# Shaping a minibinder to a heavy-metal resistance protein

A tyrosine stands out from a helix of the target, a heavy-metal resistance protein, offering both an aromatic face and a hydroxyl group. Around it lie hydrophobic side chains, bordered by lysines and a glutamate-bearing loop. A helical minibinder of 69 residues is modelled against this surface.

Target sequence: MKATIFFLYLMCGFCGMAQMDCILGVGGRDNEAIIKVFELTEEQQENLKNWSAEVRVRNDVFKEKAKYLMKQNEESSPEVLIEVSKKYQSYIDSMANNVRLIDKRLLGTFSQAQYDRYLKLCSQLTLRPIYINRSVDEN

Starting binder: DEDEDKEVEKRLKSIFRLLVRLAGGDNKELLDKIEDILKELAEKHGLSEKTKELIKFLLSIIDFLEYFN

A model of the two together, with the target as the first chain:
Amino acid sequence: MKATIFFLYLMCGFCGMAQMDCILGVGGRDNEAIIKVFELTEEQQENLKNWSAEVRVRNDVFKEKAKYLMKQNEESSPEVLIEVSKKYQSYIDSMANNVRLIDKRLLGTFSQAQYDRYLKLCSQLTLRPIYINRSVDEN
Amino acid sequence: DEDEDKEVEKRLKSIFRLLVRLAGGDNKELLDKIEDILKELAEKHGLSEKTKELIKFLLSIIDFLEYFN
């Protein structure tokens, strides 16, 4: 198994602001974990709720496009499915980008202690982008 | 080698069809089983790059169905 773990963090050279490859996942299934791990205040929890609703609305368009693309190719050949996977990936990337933008809003409310914890979890590769493929490990 | 790669490819096409049909349901247990099968197939030696890409694609579909659905 090969887990694709990106150190794109180093590419930017400007650490704190350039770490957008680590995803909190606001609006996904991890909201409760976000609340607990970062000890969000009541105001931050209300923001999380509202921004979660926002990103879910934005991503519904791409979710339906991805499902439709899959349905239209149910009987397609393996060669066609390779091309389909590229278009599918563009929809997944768009959804991940929308989550990243919303994650930035929540991160903007973090105290120094909360942000330090975020950086620690990111450097330990505990936070993963939702678009990381659970790829084949070569070994 | 080539025969094994083709057999895996055939299974991957069938698995894709199944995932398309599961996209509207709540089938966590079945998705987990499919994921295990895909990981086992991925461990086979001599797979073409196309076949490896298909496995990656199908695994990403499972993530999509579990995360975004």

Every structure and outcome here is computed, and nothing has been measured. Each variant mutates the template, meaning the best binder so far, and is compared with it.

## Helices 1 and 3 along the site

Asp63→Glu, in binder helix 3, is predicted to be tolerated. The aspartate only grazes target Ile132, while the longer glutamate hydrogen-bonds to the backbone of target Met11. The bond brings no evident benefit, so the starting design remains the template.

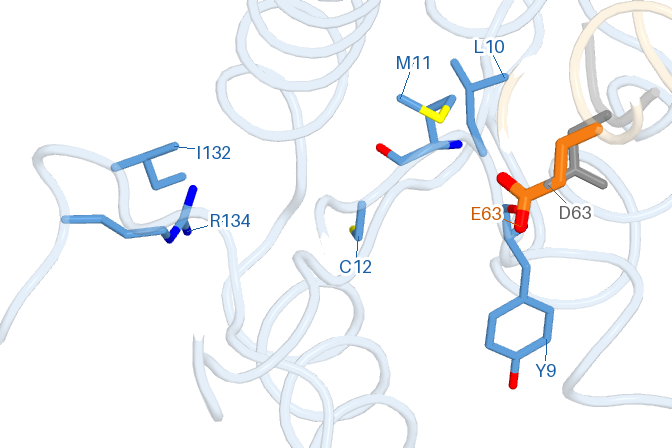
Asp63→Glu near target Met11 and Ile132, with the old side chain gray, the new one orange and target residues blue. Only one of the repeated predictions is pictured each time, with dashes for its possible hydrogen bonds; the description keeps to bonds found in a majority of the models.

Val20→Lys, in helix 1, is strongly disfavored by the calculation. Valine nestles against target Met70, Lys71 and Glu74. Lysine forms a salt bridge with Glu74 but leaves Met70, while binder Arg21 loses its own bridge to Glu74 and helix 3 loses hydrogen bonds to target Tyr88. The new charge seems to compete for an occupied partner at the cost of hydrophobic contact.

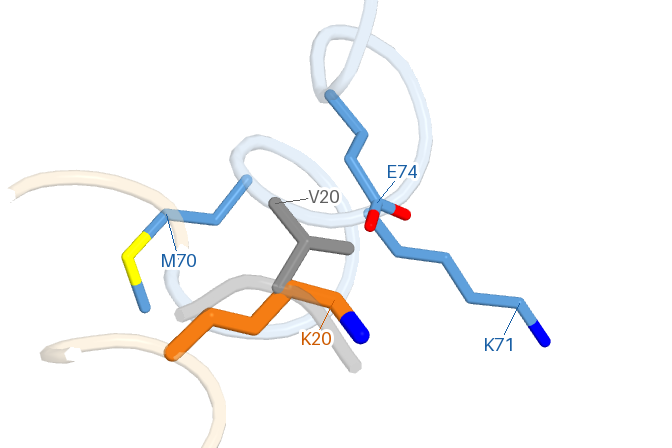
Val20→Lys beside target Met70, Lys71 and Glu74.

Glu9→Gln, Lys50→Val and Ser60→Met together are expected to enhance affinity. In helix 1, Gln9 stays against target Pro78 and removes a negative charge near target Glu79. In helix 3, Val50 trades a salt bridge with Glu79 and contact with Ile82 for packing against Pro78 and Glu79. Met60 replaces a backbone-mediated hydrogen bond to target Tyr88 with contacts across Tyr88, Gln89 and Ile92. Less repulsion and more hydrophobic coverage could both help, though no mutation can be credited alone. This variant becomes the template.

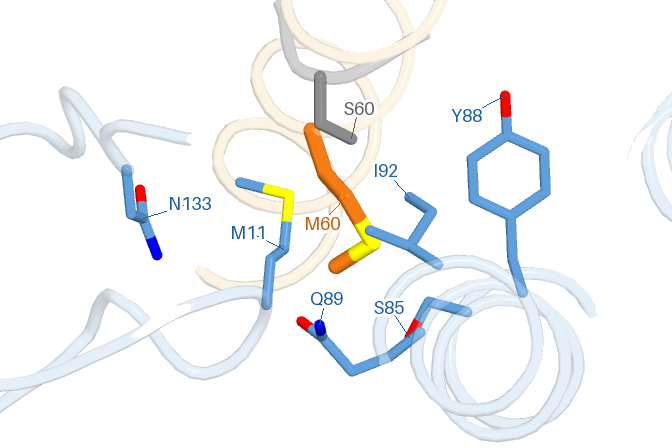
Ser60→Met with target Tyr88, Gln89 and Ile92.

Ile61→Leu, in helix 3, is predicted to bind far worse. Both isomers touch target Met70 and Tyr88, so their contacts do not explain the drop. Binder Phe57 loses target Val84, and binder Lys13 loses a hydrogen bond to the Ser76 backbone, perhaps because the altered branching shifts the fit.

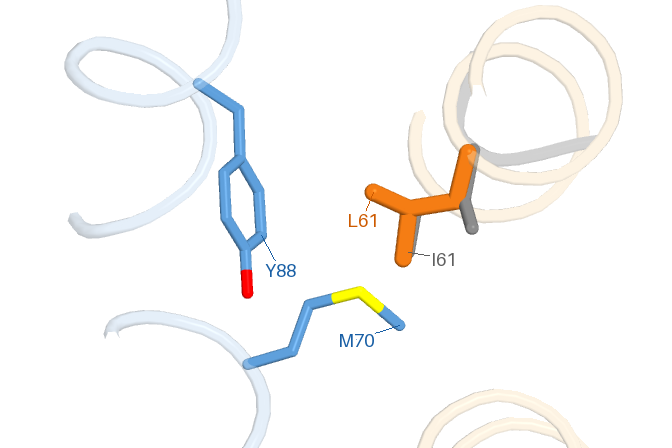
Ile61→Leu with target Met70 and Tyr88.

Asp63→Ser leaves predicted binding about the same. In this template the aspartate rests on target Tyr131, whereas serine merely brushes Tyr131 and Ile132. Neither charge nor length appears to matter much here.

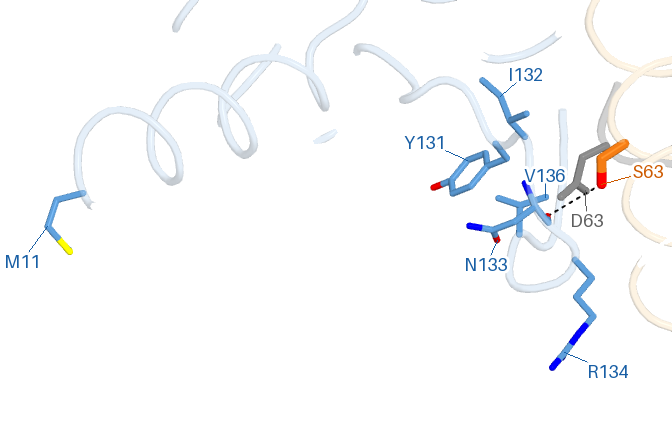
Asp63→Ser near target Tyr131 and Ile132.

Phe64→Val, late in helix 3, is neutral in the calculation. The ring spans target Lys63, Ala66, Tyr88, Ile92 and Met95, while valine retains only Tyr88 and Ile92. That smaller hydrophobic footprint may be enough, but the template keeps phenylalanine.

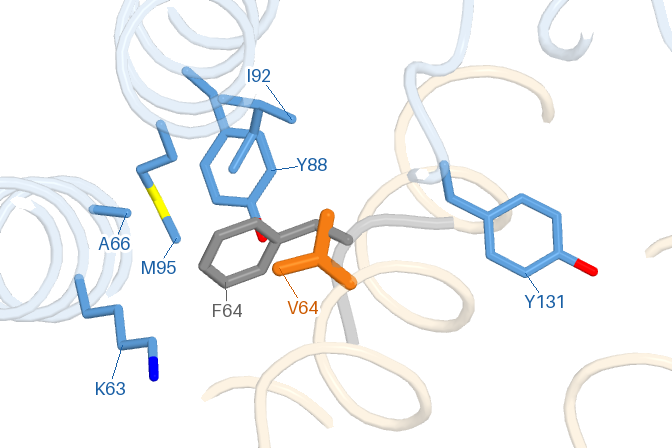
Phe64→Val among target Lys63, Ala66, Tyr88, Ile92 and Met95.

## Across the three binder helices

The combination of Lys13→Leu, Glu35→Val and Tyr67→Trp is predicted to be tolerated. Leu13, in helix 1, still meets target Pro78 but cannot make lysine's hydrogen bond to Ser76. Position 35, in helix 2, goes from no lasting contact to a glancing one with target Arg134. Trp67, in helix 3, extends tyrosine's contact with target Ile130 to Val99 and Tyr131. With no net gain, none is kept.

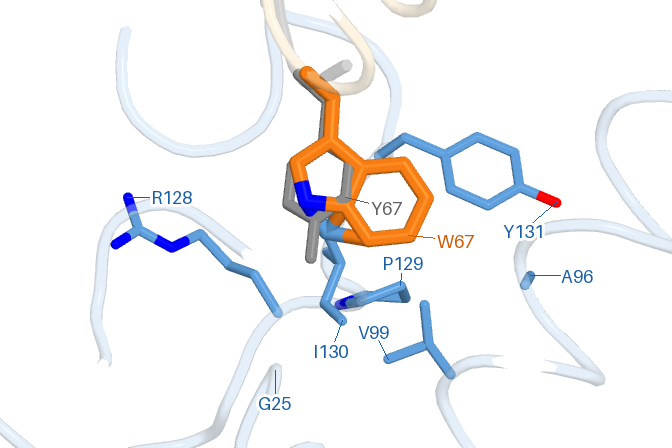
Tyr67→Trp near target Val99, Ile130 and Tyr131.

With Phe16→Arg, Glu53→Trp and Tyr67→Trp, the binder is much less likely to bind, by the model. In the template, Phe16 of helix 1 lies among target Met70, Asn73, Glu74 and Leu81, while Glu53 of helix 3 touches Ile82 and Tyr67 touches Ile130. The variant cannot be placed reliably, so its contacts are unknown. Since Trp67 was accepted in the previous combination, suspicion falls on the charge at 16 or the bulk at 53.

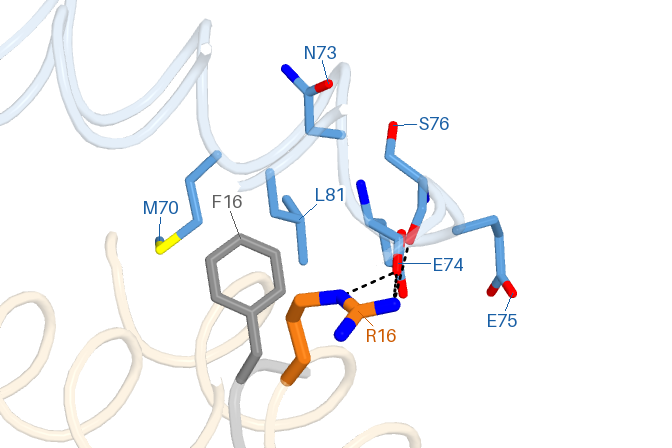
Phe16→Arg with target Met70, Asn73, Glu74 and Leu81.

Lys39→Asp makes no appreciable difference to predicted affinity. Neither side chain at this helix 2 position stays in touch with the target, which probably explains why reversing the charge matters so little.

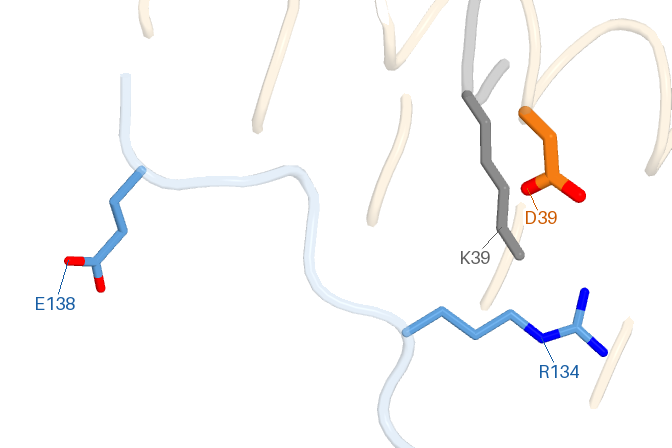
Lys39→Asp with target Arg134 and Glu138.

## Around target Met70 and Tyr88

Phe16→Tyr is expected to leave affinity essentially unchanged. The ring keeps target Met70, Asn73, Glu74 and Leu81, and tyrosine adds a hydrogen bond to the Met70 backbone. A buried polar group must shed water, which may cancel the bond's benefit. Phenylalanine stays.

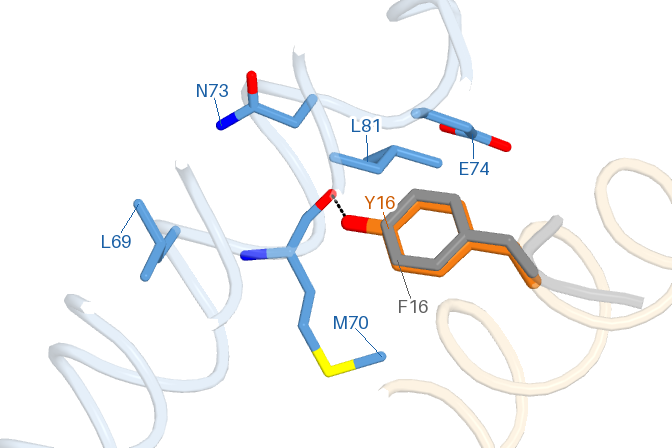
Phe16→Tyr among target Met70, Asn73, Glu74 and Leu81.

Together, Phe57→Met, Ile61→Val and Phe64→Tyr are predicted to be damaging. Along this face of helix 3, Met57 keeps target Leu81 and Ser85 but gives up Val84 and Tyr88. Val61 still reaches Met70 and Tyr88, and Tyr64 holds Tyr88, Ile92 and Met95 while releasing Lys63 and Ala66. Thinner packing around Tyr88 is a plausible cause, but the individual effects cannot be separated.

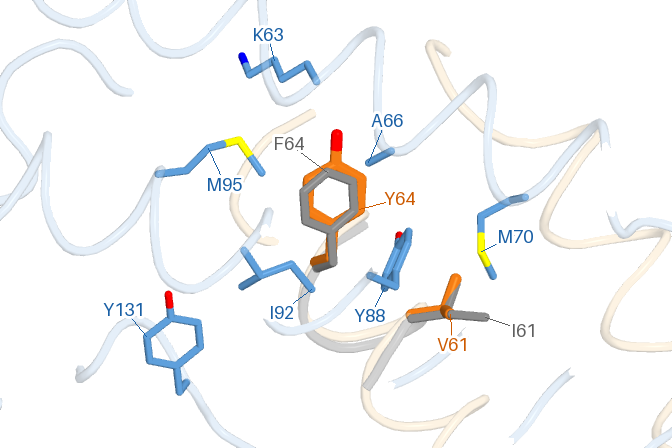
Phe64→Tyr and Ile61→Val around target Met70, Tyr88, Ile92 and Met95.

Arg17→Lys, in helix 1, is neither favored nor disfavored by the calculation. Both residues lean on target Glu74 and form a salt bridge with Glu75, so either long, positive side chain seems to suit this acidic loop. The template is unchanged.

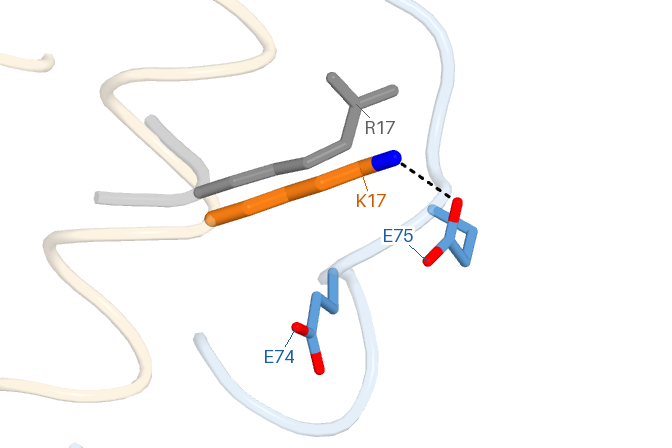
Arg17→Lys beside target Glu74 and Glu75.

## The end of helix 3 and the face of helix 1

Phe68→Ser is predicted to be advantageous. Phenylalanine touches target Met95 and makes a backbone hydrogen bond to target Lys63, whereas serine simply sits against Lys63. The contacts offer no clear reason for the gain, though a small polar residue may fit this helix end more easily. The mutation joins the template.

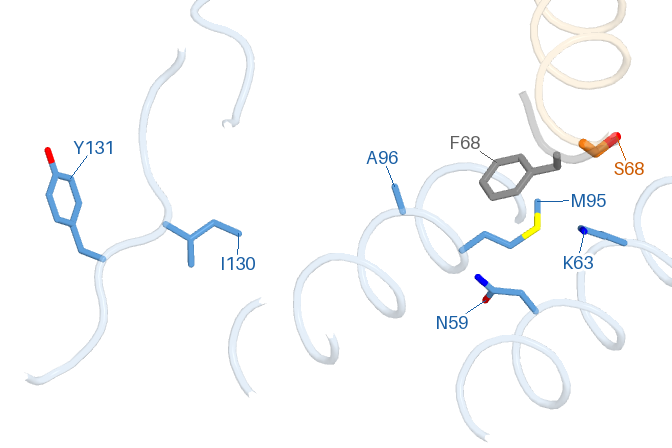
Phe68→Ser near target Lys63 and Met95.

Leu19→Arg, Leu19's neighbor Val20→Arg, and Tyr67→Asn are jointly expected to reduce affinity sharply. Where leucine skims target Met70, Arg19 lies against it and hydrogen-bonds to its backbone. Arg20 abandons Met70 and Lys71 for a salt bridge with Glu74, and binder Arg21 again loses its bridge. Asn67 drops tyrosine's faint contacts with target Arg29 and Val99. The resemblance to Val20→Lys suggests that position 20 contributes, though the other mutations may too.

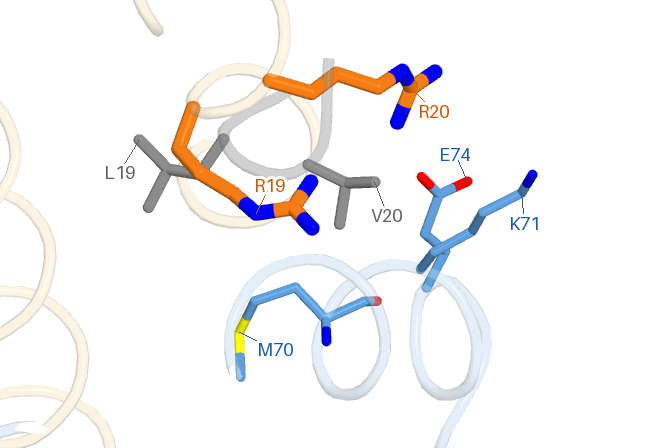
Val20→Arg and Leu19→Arg beside target Met70, Lys71 and Glu74.

The variant with Arg17→Val, Ala23→Asp and Phe57→Tyr is predicted to bind worse. Val17 still touches target Glu74 but cannot form the salt bridge with Glu75. Asp23, in the loop after helix 1, loses alanine's light contact with target Lys67. Tyr57 retains target Leu81, Ser85 and Tyr88 but not Val84. Lost charge pairing and disturbed ring packing are both possible causes.

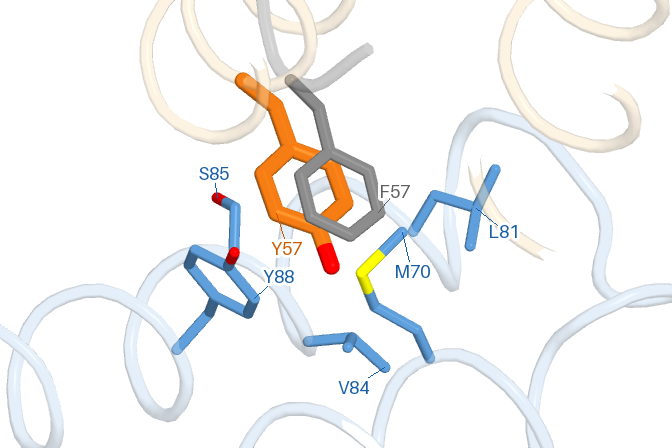
Phe57→Tyr with target Leu81, Val84, Ser85 and Tyr88.

Phe16→Arg, Arg17→Gly and Ser68→Gly together are heavily disfavored by the calculation. Arg16 hydrogen-bonds to the target's Glu74 backbone but keeps only Leu81 of the ring's packing partners. Gly17 forfeits the Glu75 salt bridge, Gly68 hardly reaches target Lys63, and binder Gln9 and Lys13 leave Pro78. Helix 1 appears to lose its seating, and glycine may also weaken the helix itself.

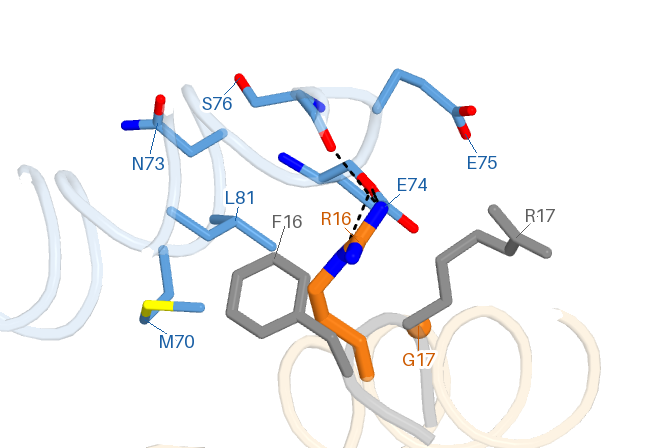
Phe16→Arg and Arg17→Gly with target Met70, Glu74, Glu75 and Leu81.

## What this target asks of a binder

The best design carries Glu9→Gln, Lys50→Val, Ser60→Met and Phe68→Ser. It is predicted to bind better than the starting design, and its interface is modelled with confidence.

Final binder: DEDEDKEVQKRLKSIFRLLVRLAGGDNKELLDKIEDILKELAEKHGLSEVTKELIKFLLMIIDFLEYSN

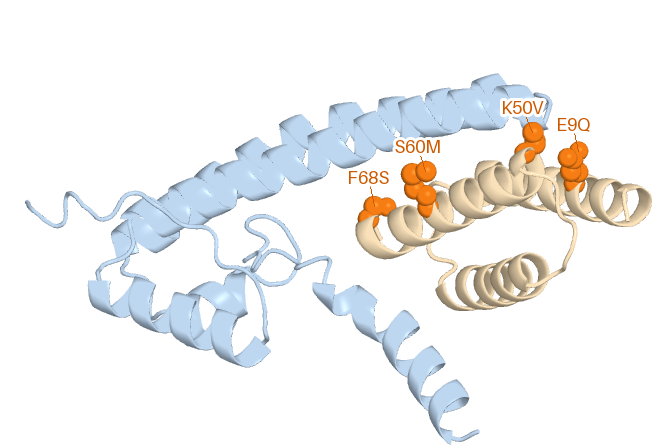
The final complex, with the target pale blue, the binder pale orange and side chains that differ from the start as orange spheres.

The predictions favor hydrophobic coverage of target Met70, Leu81 and Tyr88. On binder helix 1, that means an aromatic ring at 16, either phenylalanine or tyrosine, and valine at 20. On helix 3, it means isoleucine at 61, where even leucine is strongly disfavored, and probably phenylalanine at 57, which was changed only in combinations. Position 64 accepts valine as well as phenylalanine.

At the edges, the models favor arginine or lysine at 17 facing target Glu75, with Arg21 left to pair with Glu74. Gln9 and Val50 by target Pro78 and Met60 by Tyr88 are favored as a set, and serine is preferred to phenylalanine at 68. Positions 39 and 63 appear permissive.

The predictions argue against long, positive side chains at 20 and, less directly, at 16, and against removing the charge at 17. On this surface, a new hydrogen bond or salt bridge is not expected to repay the loss of central hydrophobic packing.